# Tuning an antibody Fv against a methionine–tRNA ligase

The starting design was an antibody Fv, a paired heavy chain (HC) and light chain (LC), set against a methionine–tRNA ligase sequence from the Patescibacteria group. All structures and binding changes here were computed, not measured.

Target: MTIKQKPNVSYDDFLKLDLRVGTIVSADDLENSNKLIKMIVDDGGDKRQIIAGIKKQYKVEDLVGKQVVFIANLEPREIAGLVSNGMILASHTGDDLPVVLIPERAVPDGSQIS

Starting design: VH: EVQLQQSGPELVQPGASVKISCKTSGYTFTDEYMHWVKQSHGKSLEWIGGIDPEDGGASYKQSFKDKATLTVDKSSSTAYMELNSLTSEDSAVYYCATSIFGYWGQGTLVTVSA VL: DILLTQSPAILSVSPGERVSFSCRASQSLGSYFHWFQQRINGSPRLLIEYVNKPRSGIPSRFSGSGSGTDFTLTINSVESEDIADYYCQQILGIVKTFGSGTKLEIK

Modelled complex:
């Protein structure tokens, strides 16, 4: 199995990404969606709305309280008519099975990722 | 530069339909949700609905569900709103706007007269 | 639908004065709140996004503040070019709503 590497990026380009740890403080199923969950993620300073396609792998009740790794400075997107600010990082292996990335042990919300 | 160029003014009779266009340039059309907003003379702004240009999925304010139909043409980077069964209550300026309402068209005046 | 109540309907001030616009929401919005300016015969223009973040090119005399259900737009020294209608907007839900607007007049 060969996965083609993307072109190299500079270290300065990597530093433009604001990657943080945040806690999911609420989660709601989206009506008429089999894929999307609306979450509020708290990074110790801001609470933000993030829409993610993780419903096949996660129930809303199992998400609340979970720490996740997310990018904080992604341009806003509207997904199913809802504003999403940032993106929770997840592994993707084939269709329909994202697995969120979490810190190996609990850390303060807002912890930077490098 | 992001630009949203709307079609020109419409003078129509009650009972008719009108289709307003919003031609976009300066960004990737399918990356941005498109919104439509009504402004009656001397009155506030009222959201009509929005559409995801990628898949054509649309959401509407309840009061507009039987009045407006939103569509897109990806090949021309153009969004459309059709208003049916026009009455004098539909006389207004209609705007298109990008995701999070960052950029707006110049507006299209629709006048419904007897 | 989330209701936005703007007050007052009209603000009449002298050049150089500080002016504040009020908008109150029927439920907590977090940061999902915008301010718009609309000059006569113009399209709405996004001034302040996400409560307190000015858009690129907006003069520094404009600022936004507030949280929860109460939001304020402030012009710290009004200029004649600021004559316009000002609208608040919530973008929290699928259905977006605007306030009824406040007209700024210069005496």
């Amino acid at each position: 199995m060969t996965i083609k590497q993307k072109p190299n990026v500079s270290y300065d380009d990597f530093l433009k990404l604001d990657l943080r740890v945040g806690t999911i403080v609420s989660a709601d199923d989206l009506e008429n969606s089999n894929k999307l969950i609306k979450m509020i993620v708290d990074d110790g300073g801001d609470k933000r709305q993030i829409i993610a396609g993780i419903k096949k792998q996660y129930k809303v009740e199992d998400l609340v309280g979970k720490q996740v790794v997310f990018i904080a400075n992604l341009e806003p997107r509207e997904i199913a008519g809802l504003v999403s600010n940032g993106m929770i990082l997840a592994s993707h292996t084939g269709d329909d099975l994202p697995v969120v990335l979490i810190p190996e042990r609990a850390v303060p919300d807002g912890s930077q990722i490098s | 530069e992001v630009q949203l160029q709307q079609s020109g003014p419409e003078l129509v009779q009650p009972g008719a339909s009108v289709k307003i266009s919003c031609k976009t340039s300066g960004y990737t059309f399918t990356d941005e949700y498109m919104h439509w907003v009504k402004q009656s003379h001397g009155k506030s702004l009222e959201w009509i609905g929005g559409i995801d240009p990628e898949d054509g999925g649309a959401s509407y304010k309840q009061s507009f569900k039987d009045k407006a139909t939103l569509t897109v043409d990806k090949s021309s980077s153009t969004a459309y709103m059709e208003l049916n069964s026009l009455t004098s209550e539909d006389s207004a300026v209609y705007y298109c706007a990008t995701s999070i309402f960052g950029y707006w068209g110049q507006g299209t005046l629709v006048t419904v007269s007897a | 639908d989330i209701l936005l109540t703007q007050s007052p309907a009209i603000l009449s001030v002298s050049p150089g004065e500080r002016v504040s616009f009020s908008c109150r929401a029927s439920q907590s919005l977090g940061s999902y709140f915008h301010w718009f300016q609309q000059r006569i015969n113009g399209s709405p223009r996004l001034l302040i996004e996400y409560v307190n973040k000015p858009r690129s090119g907006i003069p520094s005399r404009f600022s936004g503040s507030g949280s929860g259900t109460d939001f304020t737009l402030t012009i710290n020294s009004v200029e004649s070019e600021d004559i316009a209608d000002y609208y608040c907007q919530q973008i929290l839900g699928i259905v977006k709503t605007f306030g009824s607007g406040t007209k700024l007049e210069i005496k």

Numbering runs sequentially along each chain, and residues without an HC or LC label belong to the target.

The Fv sat mainly on the strands and loops from Pro76 to Asn85. HC Tyr33, HC His35, HC Ser99, HC Ile100 and LC Lys96 surrounded Glu78. LC Tyr32 reached Gln49, Val83 and Asn85, while LC Tyr50 lay against Pro76 and Asn85. LC Ile91 and LC Ile94 touched Val83 and Leu82, respectively.

Each mutant was built from, and compared with, the best design so far, called the working design.

## HC S99G

HC Ser99, in CDR-H3, hydrogen-bonded to Glu78. With glycine there, predicted affinity rose, and the mutant became the working design.

The glycine made no steady contact, but its neighbors shifted. HC Ile100 traded its backbone hydrogen bond with Glu78 for packing, HC Tyr33 bonded to the Gly81 backbone, and LC Ile94 reached Gly81, while LC Tyr50 lost Asn85. Removing the side chain may have let the loops settle more comfortably.

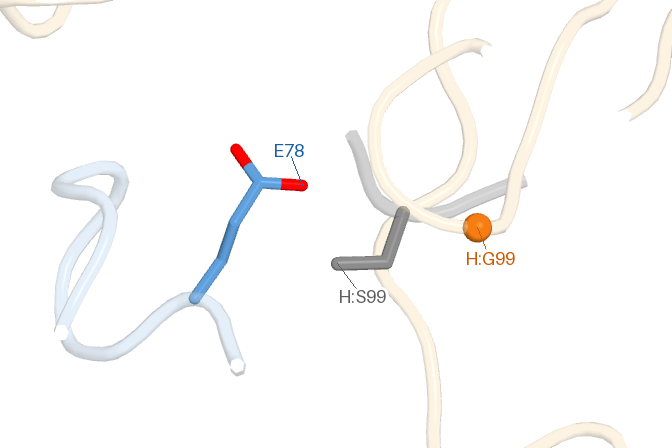
HC S99G beside Glu78, with the old side chain in gray, the new one in orange and target residues in blue. Throughout, dashed lines are the polar contacts of just the one model drawn; the text follows the consensus of the predictions, so the two can differ.

## HC I100F/LC Y50Q/LC I91V

HC Ile100 lay across Pro76, Arg77, Glu78 and Val83, with LC Tyr50 on Pro76 and LC Ile91 on Val83. Replacing all three was predicted to impair binding.

HC Phe100 kept the same partners, but LC Gln50 only grazed Asn85, LC Val91 hardly reached Val83, and LC Lys96 lost its salt bridge to Glu78. Thinner cover over the nonpolar Pro76 and Val83 was a plausible cause.

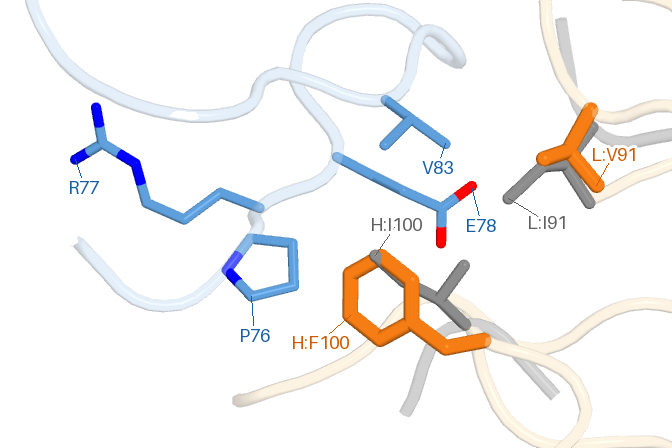
HC I100F and LC I91V near Pro76, Arg77, Glu78 and Val83.

## LC I91V/LC I94M

In CDR-L3, LC Ile91 rested on Val83, and LC Ile94 on Gly81 and Leu82. Predicted affinity fell when they became valine and methionine.

The valine still met Val83, but the methionine only brushed Ala80, Gly81 and Leu82, and HC Tyr33 lost its bond to Gly81. A looser hold on this loop could explain the drop, though the substitutions were not separated.

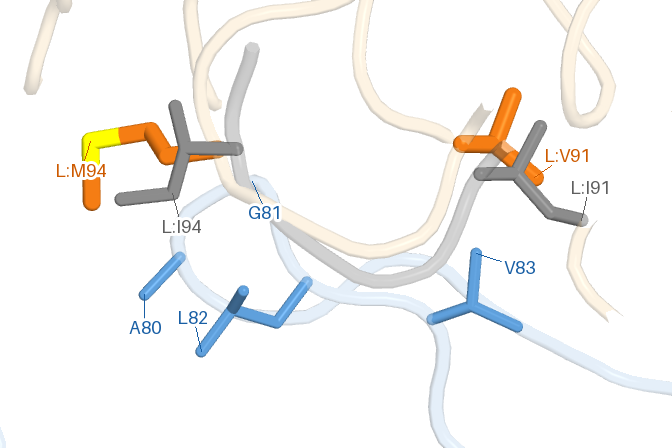
LC I94M and LC I91V beside Ala80, Gly81, Leu82 and Val83.

## HC G57E/LC G30F/LC I94R

Neither HC Gly57 in CDR-H2 nor LC Gly30 in CDR-L1 had a steady partner, while LC Ile94 touched Gly81 and Leu82. This combination was predicted to improve binding, and all three substitutions were carried forward.

LC Phe30 reached a new patch, Ile40 and Lys47, and LC Tyr32 added Arg48. LC Arg94 stayed against Gly81 and hydrogen-bonded to the Ala80 backbone, while HC Glu57 found no partner. The added contacts apparently outweighed losing the salt bridge between LC Lys96 and Glu78.

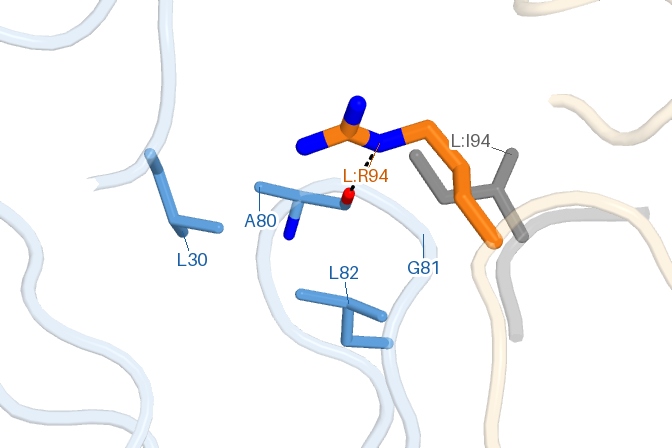
LC I94R with Leu30, Ala80, Gly81 and Leu82.

## HC Y33K/HC I100K/LC Y32S

HC Tyr33 held Glu78 and Gly81, and HC Ile100 covered Pro76, Glu78 and Val83. LC Tyr32 spanned Arg48, Gln49, Val83 and Asn85. Predicted affinity fell sharply with these replacements.

The mutant could not be placed reliably on the target, leaving no contacts to interpret. Losing two aromatic rings and a branched hydrophobic side chain probably removed too much of the interface.

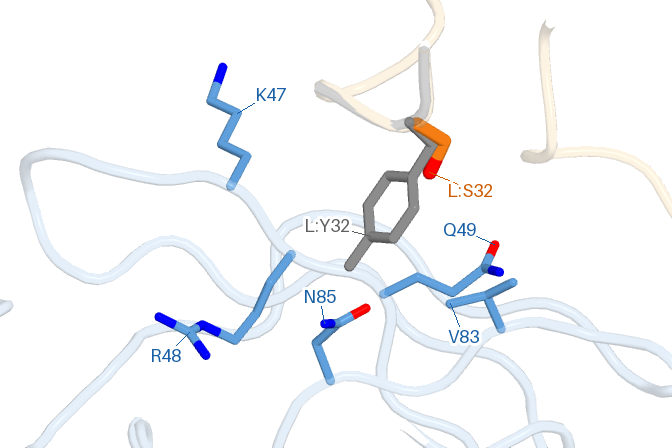
LC Y32S, laid onto the earlier design's pose, near Lys47, Arg48, Gln49, Val83 and Asn85.

## LC F30S

LC Phe30 lay against Ile40 and Lys47. Swapping it alone for serine lowered predicted affinity.

The serine scarcely reached Lys47. LC Arg94 picked up Leu82 and LC Lys96 regained its salt bridge, but neither made up the difference. The ring likely mattered because it covered Ile40 and the hydrocarbon stem of Lys47.

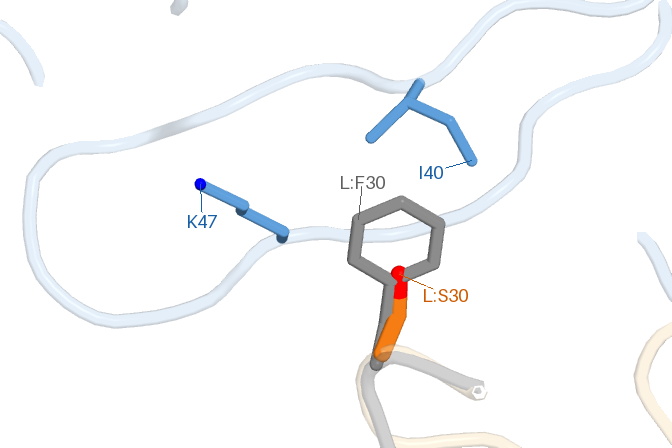
LC F30S next to Ile40 and Lys47.

## HC I100R/LC F30H

HC Ile100 contacted Pro76, Glu78 and Val83, while LC Phe30 covered Ile40 and Lys47. The pair of substitutions was predicted to impair binding severely.

HC Arg100 touched only Pro76, bonding to its backbone, and LC His30 kept only Ile40. HC His35 gained packing on Glu78, but making two hydrophobic contact points polar probably cost much more.

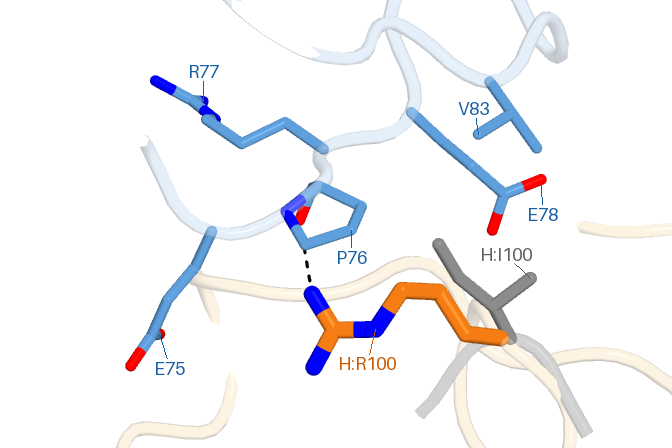
HC I100R with Glu75, Pro76, Arg77, Glu78 and Val83.

## LC F30T

Here threonine replaced the LC Phe30 ring that sat on Ile40 and Lys47. Predicted affinity fell.

The threonine made no lasting contact, although LC Tyr50 bonded to Asn85 and LC Arg94 reached Leu82. Like serine, it was probably too short to cover the patch.

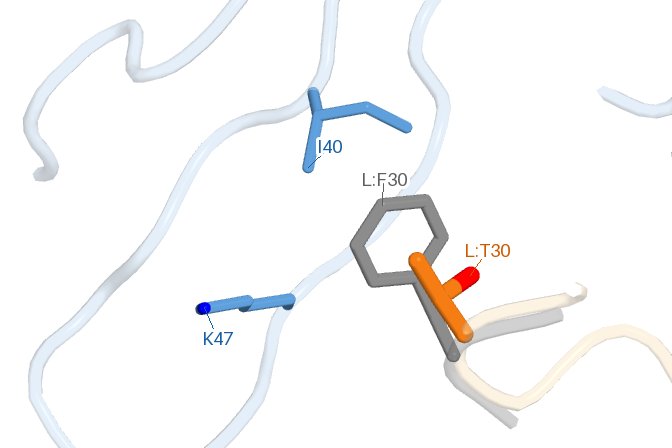
LC F30T beside Ile40 and Lys47.

## LC F30Q

Glutamine offered a longer polar side chain in place of LC Phe30, the partner of Ile40 and Lys47. The result was a large drop in predicted affinity.

It merely skimmed Ile40, Lys47 and Gln49. The LC Lys96 salt bridge returned, but HC Tyr33 lost its bond to Gly81, LC Tyr32 its bond to Asn85, and HC Ile100 its packing on Glu78. Length evidently could not replace a broad nonpolar face, and the wider disruption may explain the size of the drop.

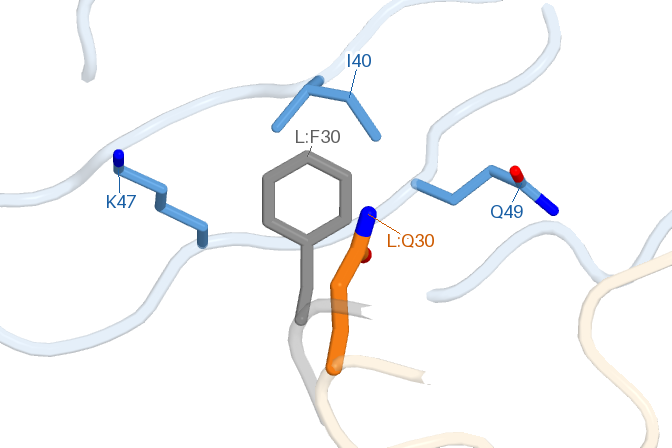
LC F30Q near Ile40, Lys47 and Gln49.

## LC Y50F/LC G93D

By now LC Tyr50, in CDR-L2, only brushed Pro76, Val83 and Asn85, and LC Gly93 was similarly loose against Gly81 and Leu82. Predicted affinity rose, and both substitutions joined the working design.

LC Phe50 settled onto Pro76 and Val83, and HC Ile100 regained Arg77. LC Asp93 remained marginal. Dropping the hydroxyl may have let the ring fit the nonpolar surface better, although a contribution from the aspartate could not be excluded.

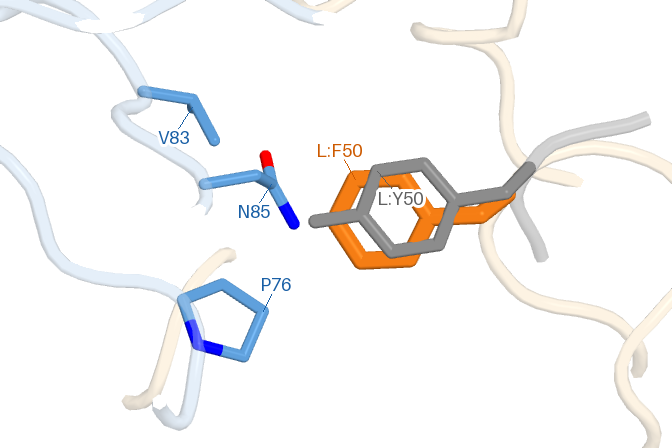
LC Y50F with Pro76, Val83 and Asn85.

## HC Y33M/LC F30W/LC K96T

HC Tyr33 lay on Glu78, Ala80 and Gly81, and both it and LC Lys96 hydrogen-bonded to the Gly81 backbone. LC Phe30 covered Ile40 and Lys47. Together, the substitutions were predicted to impair binding.

LC Trp30 kept both partners, but HC Met33 lost Ala80 and LC Thr96 made no steady contact. Both bonds to Gly81 vanished, as did a backbone bond from LC Leu92 to Gln49. These losses seemed a likelier cause than the larger ring's own contacts.

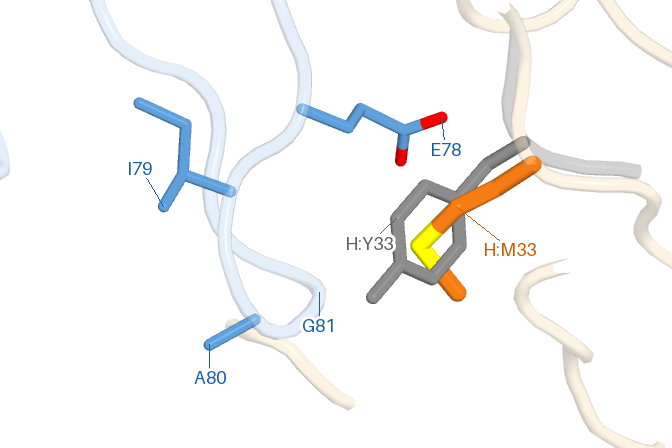
HC Y33M beside Glu78, Ile79, Ala80 and Gly81.

## LC R94I

LC Arg94 touched Gly81 and bonded to the Ala80 backbone. Restoring the original isoleucine left predicted affinity essentially unchanged, so the working design kept arginine.

The isoleucine leaned on Leu82 instead, apparently an even trade. This suggested that the earlier gain from HC G57E/LC G30F/LC I94R owed more to the phenylalanine than to the arginine.

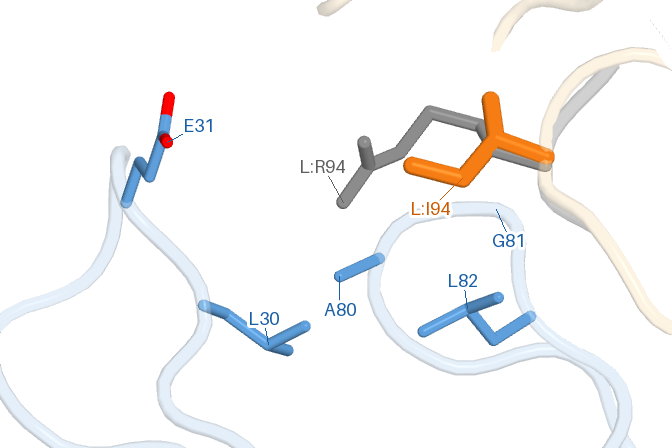
LC R94I with Leu30, Glu31, Ala80, Gly81 and Leu82.

## HC Y33F/LC Y32I

Both tyrosines combined packing with hydrogen bonds, HC Tyr33 bonding to Gly81 and LC Tyr32 to Gln49 and Asn85. Predicted affinity fell steeply without them.

HC Phe33 kept its packing but had no hydroxyl to bond with. LC Ile32 retained only packing on Gln49, and a new bond from LC Ser31 to the Lys47 backbone did not compensate. LC position 32 lost more contacts and may have borne most of the cost.

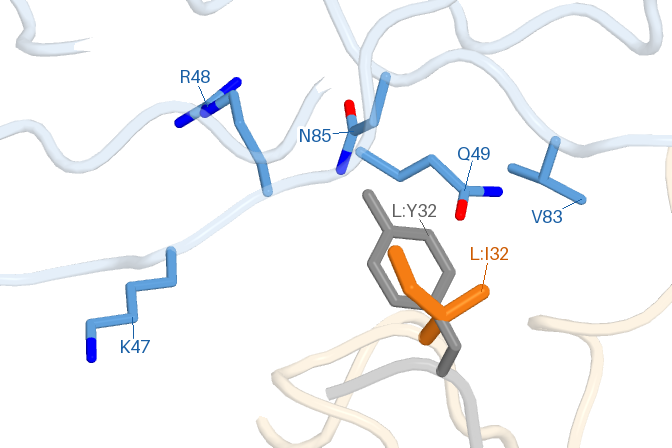
LC Y32I near Lys47, Arg48, Gln49, Val83 and Asn85.

## HC I100T/LC F50H

HC Ile100 and LC Phe50 shared Pro76 and Val83, with the isoleucine also reaching Arg77 and Glu78. Threonine and histidine were predicted to weaken binding greatly.

Neither kept a steady contact. Although roughly similar in shape to the originals, both are smaller and more polar, probably a poor match for this hydrophobic patch.

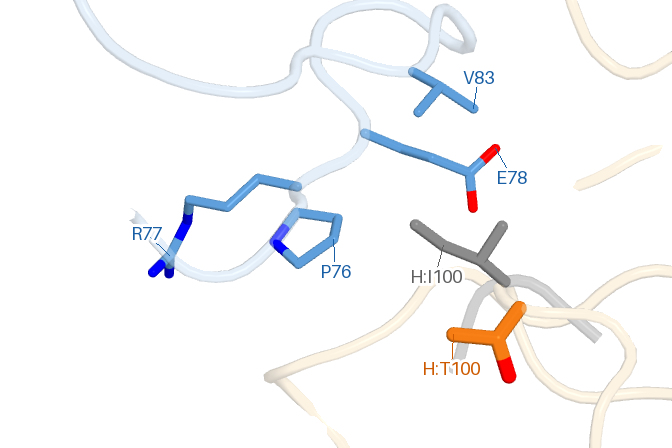
HC I100T with Pro76, Arg77, Glu78 and Val83.

## HC Y33R/LC I91Y/LC D93E

HC Tyr33 held Glu78, Ala80 and Gly81, LC Ile91 sat on Val83, and LC Asp93 grazed Gly81 and Leu82. This mutant's predicted affinity was far lower.

No trustworthy binding pose emerged. Arginine might have paired with Glu78, but losing the HC ring or crowding Val83 with a tyrosine could have outweighed any attraction.

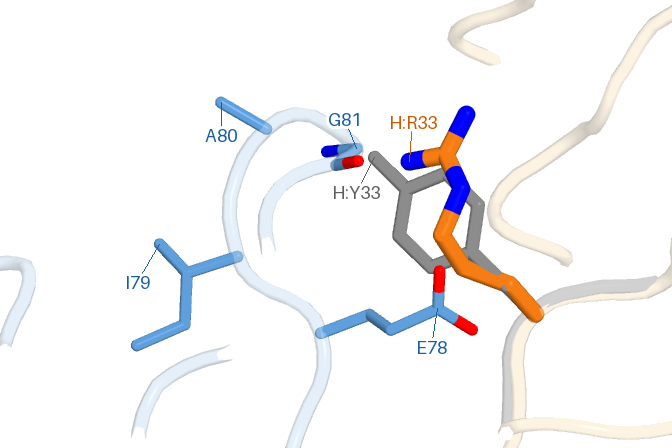
HC Y33R, laid onto the earlier design's pose, beside Glu78, Ile79, Ala80 and Gly81.

## HC D55N/LC F30G/LC F50Y

HC Asp55, in CDR-H2, had no steady partner. LC Phe30 covered Ile40 and Lys47, and LC Phe50 covered Pro76 and Val83. The substitutions, two of them reversions, were predicted to impair binding heavily.

Neither HC Asn55 nor LC Gly30 engaged the target, LC Tyr50 kept only Pro76, and LC Leu92 lost its bond to Gln49. The outcome was consistent with both phenylalanines contributing useful packing.

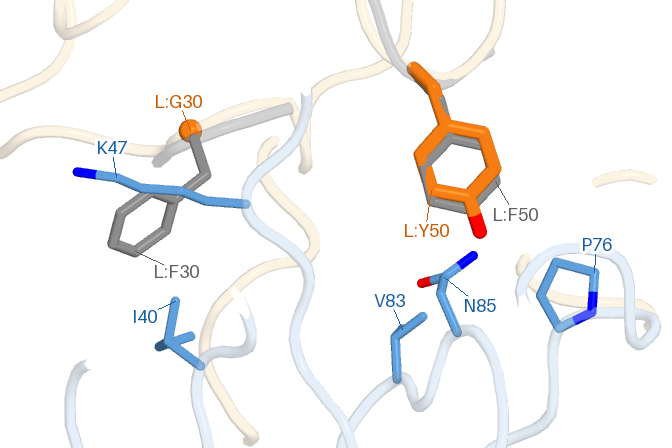
LC F50Y and LC F30G with Ile40, Lys47, Pro76, Val83 and Asn85.

## HC Y33K/LC Y32S/LC F50I

HC Tyr33 lay along Glu78, Ala80 and Gly81, LC Tyr32 linked Arg48 and Gln49 with Val83 and Asn85, and LC Phe50 rested on Pro76 and Val83. Predicted affinity plunged when all three were replaced.

Again the pose was too uncertain to read. HC Y33K/LC Y32S had now appeared in two such mutants, this time with HC Ile100 intact, which pointed toward the tyrosines without distinguishing between them.

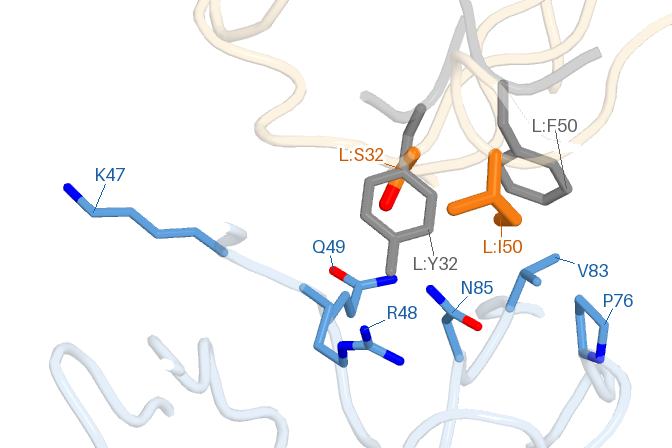
LC Y32S and LC F50I, laid onto the earlier design's pose, near Lys47, Arg48, Gln49, Pro76, Val83 and Asn85.

## What the predictions favor

The best design carried HC G57E/HC S99G/LC G30F/LC Y50F/LC G93D/LC I94R. Its interface was modelled with confidence, and its predicted affinity was far above that of the start.

Final design: VH: EVQLQQSGPELVQPGASVKISCKTSGYTFTDEYMHWVKQSHGKSLEWIGGIDPEDGEASYKQSFKDKATLTVDKSSSTAYMELNSLTSEDSAVYYCATGIFGYWGQGTLVTVSA VL: DILLTQSPAILSVSPGERVSFSCRASQSLFSYFHWFQQRINGSPRLLIEFVNKPRSGIPSRFSGSGSGTDFTLTINSVESEDIADYYCQQILDRVKTFGSGTKLEIK

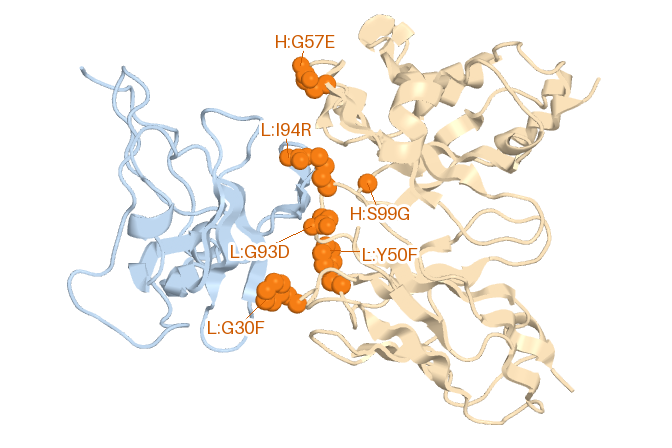
The whole final complex, with the target in pale blue, the binder in pale orange and side chains that differ from the start as orange spheres.

The predictions favor hydrophobic cover on two patches. Ile40 and Lys47 suit a phenylalanine at LC 30, the preference best supported by single substitutions. Pro76 and Val83 suit HC Ile100 and LC Phe50, with LC Ile91 also on Val83.

Around these patches, the favored side chains supply hydrogen bonds. LC Tyr32 links Gln49 and Asn85, HC Tyr33 and LC Lys96 hold the Gly81 backbone, and HC His35 holds Glu78. Both tyrosines also pack broadly and look worth keeping, though they were only changed in combinations. Glycine is preferred over serine at HC 99, LC 94 accepts arginine or isoleucine, and HC Glu57 and LC Asp93 have no demonstrated role.

The predictions argue against small or polar residues on either hydrophobic patch, and against giving up ring packing to chase charge pairs, since the best design had no salt bridge to Glu78 at all.